# Mutating a minibinder against a Cellulophaga DUF3298 protein

The target was a DUF3298 domain-containing protein from Cellulophaga.

Target sequence: MKLKLTLLIFSLLVLGCKKKDELTISPLSYKSEDCTDCPEVLIDIFDFKDDTSFSKNINASLKKEVINELLYDDEVKVATIEEAILSFKEGYLDLKKMYPEETLSWEASIKGDIVFENKDVLTIKLETYIFTGGAHGYSATRLLNFDKKKGDQLENWQLIKDKERFIHLAEIKFKIQEDIPQNGYINSTGFMFENDIFYLPSNMGFTKKGMLLVYNQYEVASYADGPITLLLPYDEIKNYITVKLKKE

Starting minibinder: MKYTAKQLYKIASKNFYKIKEELKELGIENYSEEDVFNFVIMQIKKYNLDLDDYDDYLFLIMALDLFFGKV

Here is the predicted structure of the unmutated complex.
Amino acid sequence: MKLKLTLLIFSLLVLGCKKKDELTISPLSYKSEDCTDCPEVLIDIFDFKDDTSFSKNINASLKKEVINELLYDDEVKVATIEEAILSFKEGYLDLKKMYPEETLSWEASIKGDIVFENKDVLTIKLETYIFTGGAHGYSATRLLNFDKKKGDQLENWQLIKDKERFIHLAEIKFKIQEDIPQNGYINSTGFMFENDIFYLPSNMGFTKKGMLLVYNQYEVASYADGPITLLLPYDEIKNYITVKLKKE
Amino acid sequence: MKYTAKQLYKIASKNFYKIKEELKELGIENYSEEDVFNFVIMQIKKYNLDLDDYDDYLFLIMALDLFFGKV
């Protein structure tokens, strides 16, 4: 009787003590060569060190996003960030050769940060700036959401479990924030939503304070208006999202 | 919408240099917004694009912004 109870207690302790992984994260930084006619490229991201599908999948997705930001020539295919930096430099040199009096130094900066993590989901914020000439560059924020089990990147439809109600709430909040009459068309004050219909941005993800929706430059407003961000507090959206909130 | 705003901006950035060189070849150094607008319209027509198409409309806006900044 004591041995069977001891084995039962030990079995319960083993099950209850199955801790889950602490993620090991290392900084990963790239800087372009400092030379005449070298574009300035600064990349500050990170690398998950664990030998797991989760770590490998997130690292691969983050690398792919950084590479895609740097590729100027769509016909070029590269496998590494170093190759993407070289491709960015070659794009500059090619344009300088073709238009020698019109060249401004190119630049790129990319910064990645983990902005939310719980048992089920991890959100990476990727902030980018690319300048390839003209009056100004292009700044963007990307929110990358990952399933913590396999490290698969989640699509927007996997974040929201009641899309119709979520969109309705988001539209109300957007109109309040941007001073648009609730009974007015979404573009009535000068926004540029396609077909004059409110829609969610492609960029959304989790933060400590709520779900962040990001309309990047040109997505629904002119460059001069800048990016539009909408923070939806968890208390208002908890019934419409898939993420379970963690106690702090 | 066929392209993202970022993808369209990348295309507009590539065409910026081409349009700028074409204006220079015509001897136009003090180009106006109308000069750039007409050149962008020529590019739209050359590629059989449609101003009722949202992507083409956004491309025109981006092209003008690359030359003049805030409009």

All the structures and binding outcomes described here were computed, and none was measured in an experiment.

## Helix 3 and the target's Tyr218

The first mutant combined I61V and M62I in the binder's helix 3. Ile61 had only grazed the target's Met192 and Tyr218, while Met62 rested against that same tyrosine. For this variant, binding was expected to be on par with the starting design's, which remained the running best.

Val61 made no lasting contact, but Ile62 still leaned on the target's Tyr218. A different hydrophobic side chain could apparently cover the ring about as well as methionine.

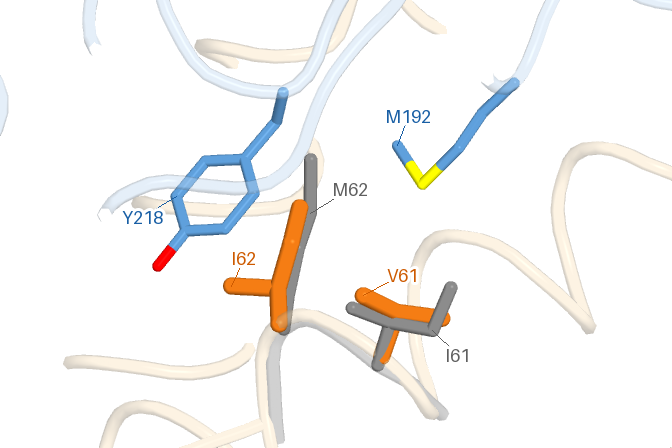
I61V and M62I near the target's Met192 and Tyr218, with old side chains in gray, new ones in orange and target residues in blue. In every panel, a dashed line is a polar contact in that particular model; the description keeps to bonds found in a majority of the models.

## Along the face of helix 1

S13E and K20E placed two glutamates in helix 1. Ser13 had hydrogen-bonded to the target's Thr132, and Lys20 had formed a salt bridge with its Glu102. When binding was modelled, the result was a loss relative to the running best.

Glu13 kept the hydrogen bond, whereas Glu20 lay against the target's Glu102 with no salt bridge. Turning an attractive pair into neighboring negative charges was a plausible cost, although the larger residue at binder position 13 may also have contributed.

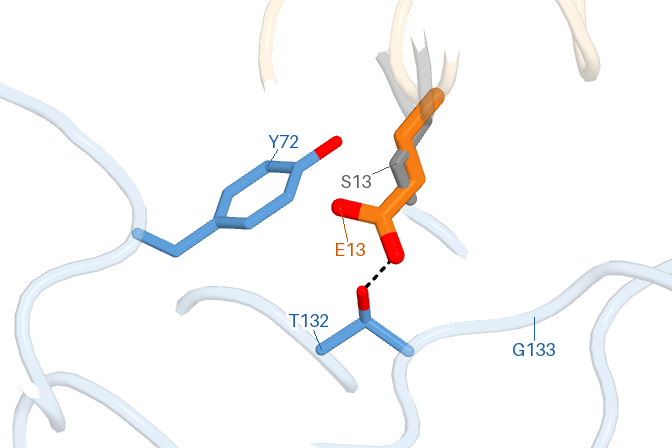
S13E beside the target's Tyr72, Thr132 and Gly133.

E21K and D56M replaced two acidic residues. Glu21, in helix 1, had sat against the target's Tyr99, while Asp56, in helix 3, had no stable partner on the target. Against the running best, the prediction was stronger binding, and both mutations were carried forward.

Lys21 still touched the target's Tyr99. Elsewhere, the binder's Tyr9 gained a hydrogen bond to target His136 and its Tyr57 met target Met192, though its Ser13 lost the bond to target Thr132. A less negative binder probably suited the target loop carrying Glu101 and Glu102, but neither mutation was tested alone.

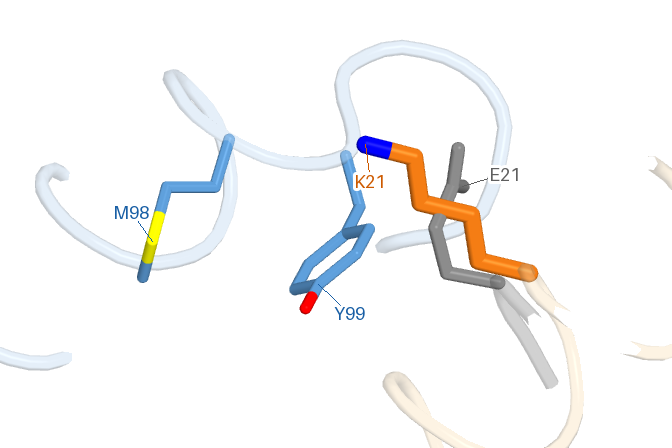
E21K next to the target's Met98 and Tyr99.

S13L in helix 1 came with L66V in helix 3. Ser13 now only brushed the target's Thr132, and Leu66 shared a backbone-to-backbone hydrogen bond with its Ala135. With these swapped in, the design ended up a weaker predicted binder and was set aside.

Leu13 reached the target's Gly133 and Val66 kept the backbone bond, but helix 1 lost contacts with the target's Tyr72 and Gly137. A bulky leucine may have crowded the target loop, or valine, which favors helices less than leucine does, may have unsettled helix 3.

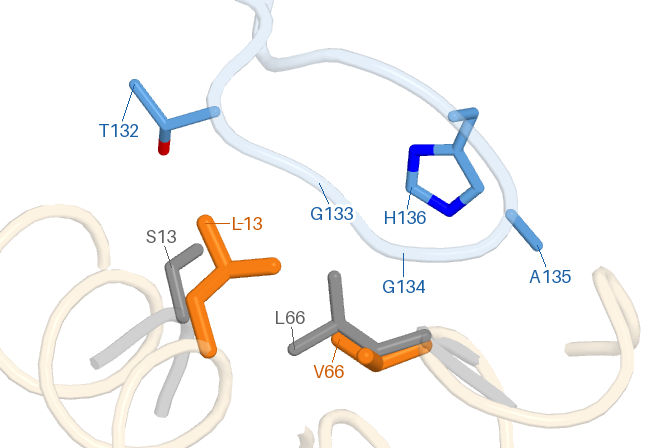
S13L and L66V along the target loop from Thr132 to His136.

Next came Y9W in helix 1 and V40A in helix 2. Tyr9 had nestled against the target's His136, Gly137, Tyr138 and Tyr218, hydrogen-bonding to the histidine and glycine. Val40 had no regular contact with the target. According to the prediction, the pair appeared to boost binding, and this mutant became the running best.

Trp9 touched the same target residues without those hydrogen bonds. Its broader ring may have covered this aromatic patch well enough to outweigh their loss, although an effect of Ala40 on the binder's fold could not be excluded.

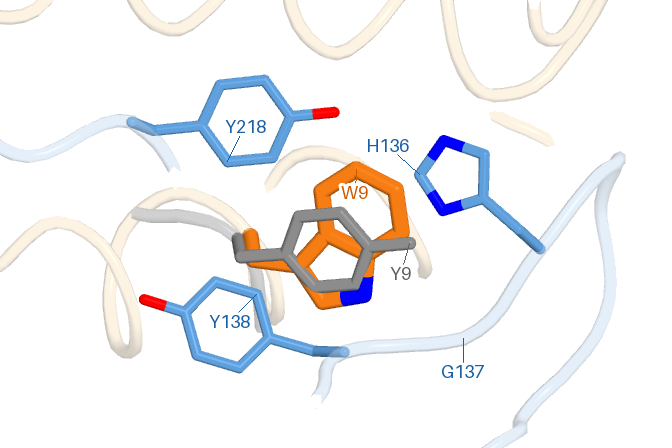
Y9W among the target's His136, Gly137, Tyr138 and Tyr218.

## The binder's C-terminus and helix 1

S13A and V71F changed two lightly engaged residues. Ser13 had skimmed the target's Thr132, and Val71, at the binder's tip, had skimmed its Ser222, Tyr223 and Ala224. Expected binding was level with the running best's, so neither mutation was kept.

Phe71 formed a backbone hydrogen bond with the target's Tyr223, to no evident benefit. Ala13 stayed in faint contact with target Thr132, suggesting that the serine hydroxyl was dispensable.

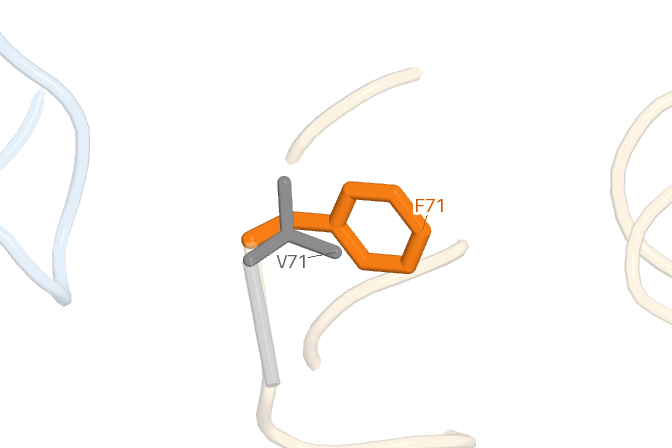
V71F, with no target residue near enough to be drawn.

V71F was then paired with N15I, at a helix 1 position that had no persistent contact with the target. Modelled binding showed a large loss relative to the running best.

Ile15 did not engage the target either, and Phe71 bonded through its backbone to target Ala224. However, the binder's Trp9, Phe16 and Tyr17 lost their packing against the target's Gly137, Gly134 and Tyr99, respectively. Since V71F had been tolerated alongside S13A, suspicion fell on N15I, which may have altered how helix 1 sat within the binder.

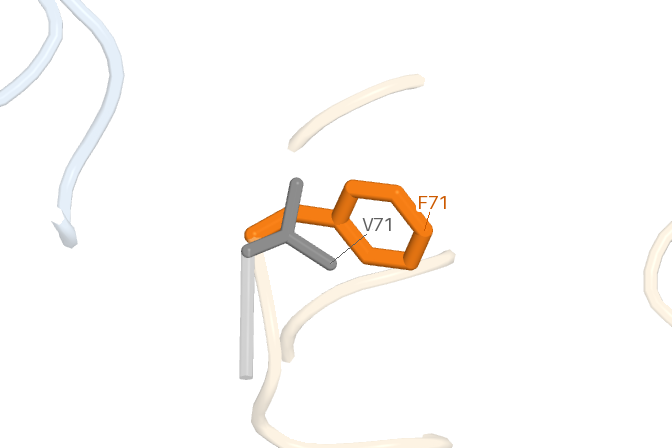
V71F in the mutant that also carried N15I, with no target residue close enough to show.

## Helix 1 and the loops around the target's Tyr99 and Gly134

K21I and F68H replaced Lys21, which lay against the target's Tyr99, and Phe68 in helix 3, which just reached its Ala135. The computed verdict against the running best was weaker binding.

Ile21 touched both Tyr99 and Glu102 on the target, while His68 remained marginal. Losing a positive charge near the acidic loop would fit the earlier result with E21K, though a polar histidine might also have disturbed the binder's own packing.

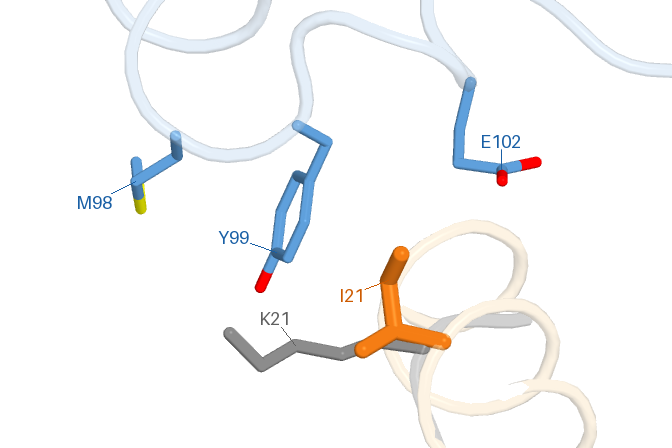
K21I with the target's Met98, Tyr99 and Glu102.

S13A returned with F16Y, one turn along helix 1. Ser13 had made glancing contact with the target's Thr132, and Phe16 had covered its Gly134. With both swapped in, the design was predicted to bind much like the running best, which stayed in place.

Both new residues kept the old contacts. Glycine leaves its backbone open to a flat ring, and an added hydroxyl on that ring seemed to matter little.

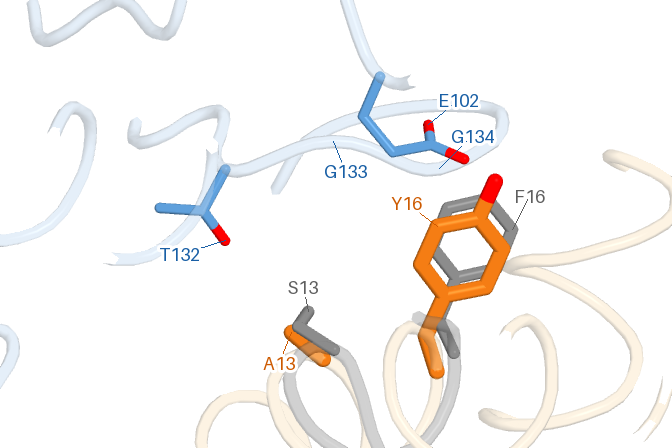
F16Y and S13A near the target's Glu102, Thr132, Gly133 and Gly134.

K6R and Y17R put two arginines into helix 1. Lys6 had formed a salt bridge with the target's Glu69, resting on its Tyr138 and close to its Arg142. Tyr17 had touched the target's Leu95, Tyr99 and Glu102 and hydrogen-bonded to the backbone of its Thr132. In the model, the pair appeared neutral and was not adopted.

Arg6 preserved the salt bridge. Arg17 kept the bond to target Thr132 but packed against the target's Tyr72 and Trp106 instead. The binder's Lys10 lost its salt bridge to target Asp74 as its Lys14 gained one to target Asp73, so the exchanges may have roughly cancelled.

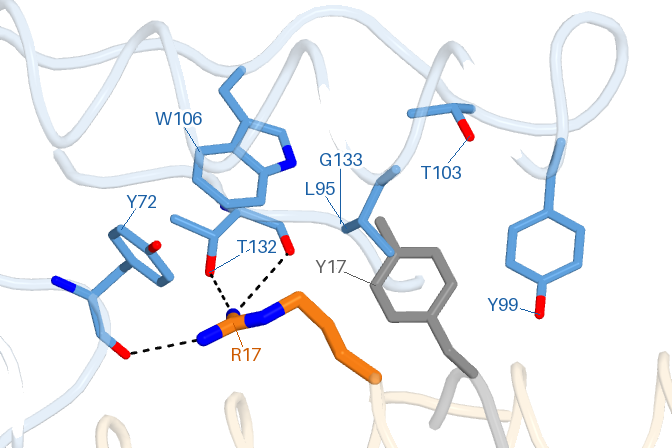
Y17R amid target residues including Tyr72, Leu95, Tyr99, Trp106 and Thr132.

## The binder's Phe16 and chain ends

F16A removed the ring lying over the target's Gly134, while V71I enlarged the terminal residue that hovered by its Ser222 to Ala224. Binding was expected to match that of the running best, which was retained.

Ala16 had no lasting target contact, and Ile71 stayed peripheral. The salt bridge between binder Lys20 and target Glu102 also disappeared. Neither the ring nor that bridge seemed essential, so any harm from K20E earlier may have owed more to repulsion than to the missing bridge.

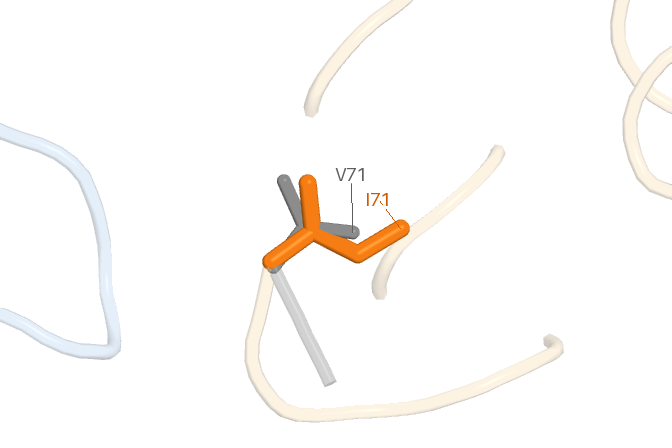
V71I, with no target residue within drawing distance.

M1H and V71M altered both ends of the binder. Met1 had made a backbone hydrogen bond to the target's Glu194, and Val71 had scarcely reached the region around its Tyr223. The calculation returned parity with the running best, and the mutations were dropped.

His1 kept the bond and added packing against target Glu194, while Met71 made backbone bonds with target Tyr223 and Ala224. Chain ends are often mobile, which may explain why these additions counted for little.

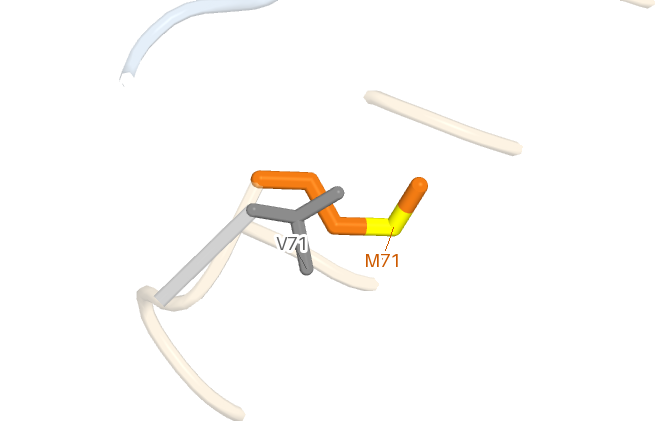
V71M, with no target residue lying close enough to appear.

## The binder's Leu66 and the target's Ala135 loop

K14Y in helix 1 was combined with L66V. Lys14 had lain along the target's Tyr72 and hydrogen-bonded to its backbone, while Leu66 held the backbone bond to target Ala135. Compared with the running best, predicted binding was weaker.

Tyr14 packed against the target's Tyr72 and Trp106 without the hydrogen bond, and Val66 only grazed its Ala135. The salt bridge from binder Lys10 to target Asp74 went too. Either mutation could have been responsible, though L66V had now featured in two predicted losses.

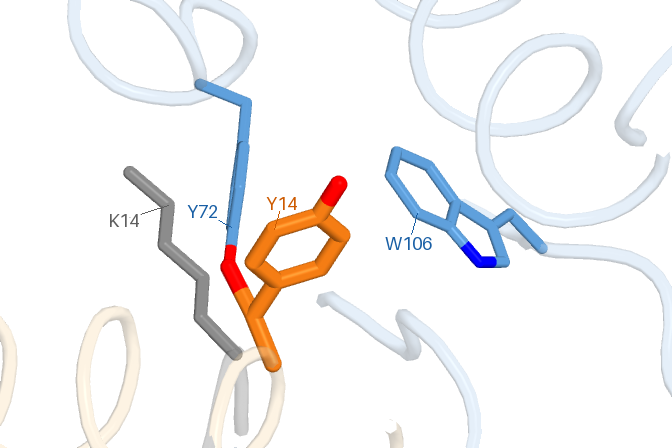
K14Y beside the target's Tyr72 and Trp106.

Y54F and L66I both fell in helix 3. Tyr54 had hydrogen-bonded to the backbone of the target's Met192 and leaned on its Glu194, and Leu66 had bonded to its Ala135. Swapping them in gave a far weaker predicted binder than the running best.

Phe54 touched the target's Phe193 and Glu194 but no longer bonded to its Met192, and Ile66 lost stable contact with the target. The binder's Trp9 and Phe16 also came away from target Gly137 and Gly134. Two conservative-looking changes may thus have loosened attachments at both ends of helix 3.

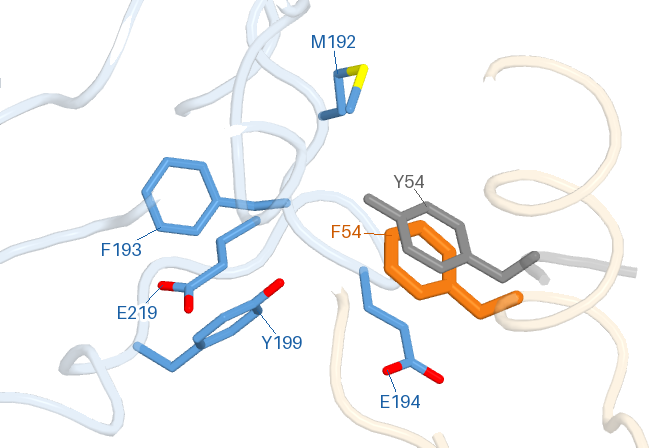
Y54F with the target's Met192, Phe193, Glu194, Tyr199 and Glu219.

L66I was also tried with A5S in helix 1, where Ala5 had tucked against the target's Tyr218 and Glu219. By the model's account, this pair appeared to compromise binding severely relative to the running best.

Ser5 touched only target Tyr218, Ile66 again lost the bond to target Ala135, and helix 1 shed the same glycine contacts. The repeated pattern pointed toward L66I without isolating it. Isoleucine, like valine, branches close to the backbone and may have distorted the fit against this target loop.

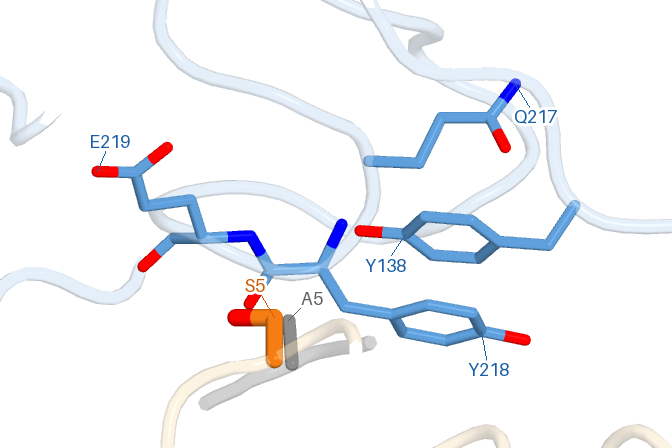
A5S near the target's Tyr138, Gln217, Tyr218 and Glu219.

K24V and L66H replaced the helix 1 lysine that formed a salt bridge with the target's Glu101 and the leucine bonded to its Ala135. For this variant, binding was expected to be weaker than the running best's.

Val24 lost the bridge and merely brushed target Glu102. His66 kept the backbone bond and touched target Gly134. The missing charge may explain the loss, or histidine may have been a poor substitute for leucine's hydrophobic bulk.

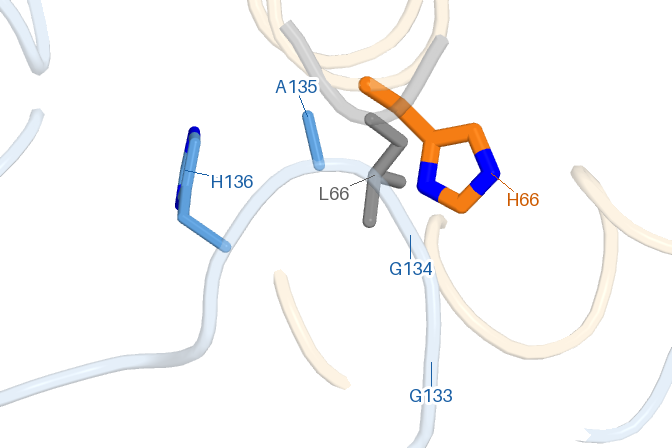
L66H alongside the target's Gly133, Gly134, Ala135 and His136.

## What this target wants from a binder

The best design overall came from the fifth mutant and carried Y9W, E21K, V40A and D56M. It was predicted to bind far better than the starting design, with a confidently modelled interface.

Final sequence: MKYTAKQLWKIASKNFYKIKKELKELGIENYSEEDVFNFAIMQIKKYNLDLDDYDMYLFLIMALDLFFGKV

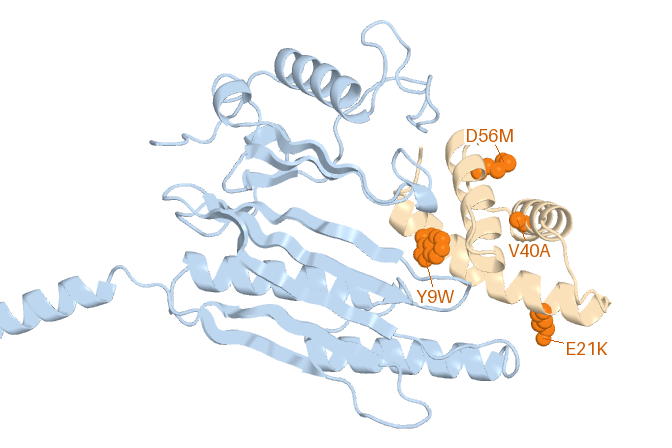
The whole final complex, with the target in pale blue, the binder in pale orange and the side chains changed by Y9W, E21K, V40A and D56M as orange spheres.

The predictions favored a helix 1 with a broad aromatic at position 9, facing the target's His136 to Tyr138 and Tyr218, flanked by alanine at 5 and a small serine or alanine at 13. Tyrosine or arginine could serve at binder position 17, each bonding to the backbone of target Thr132. Positive side chains suited binder positions 6 and 10, opposite target Glu69 and Asp74, and positions 20, 21 and 24, near the target's Tyr99 to Glu102 loop. The favored design also kept Lys14 against target Tyr72.

On helix 3, it had hydrophobic residues at 61 and 62 and a hydrogen-bonding Asp65 around the target's Tyr218, with Tyr54 bonded to target Met192 and Leu66 to target Ala135. Binder position 16 and the chain ends tolerated change but offered no predicted gain.

The predictions argued most consistently against replacing the binder's Leu66, since every mutant that did so fared worse, especially those with isoleucine. They also disfavored designs with a larger residue at binder position 13, isoleucine at 15, or less positive charge facing the acidic loop. Because the mutations always came in pairs, each of these single-position preferences remains an inference.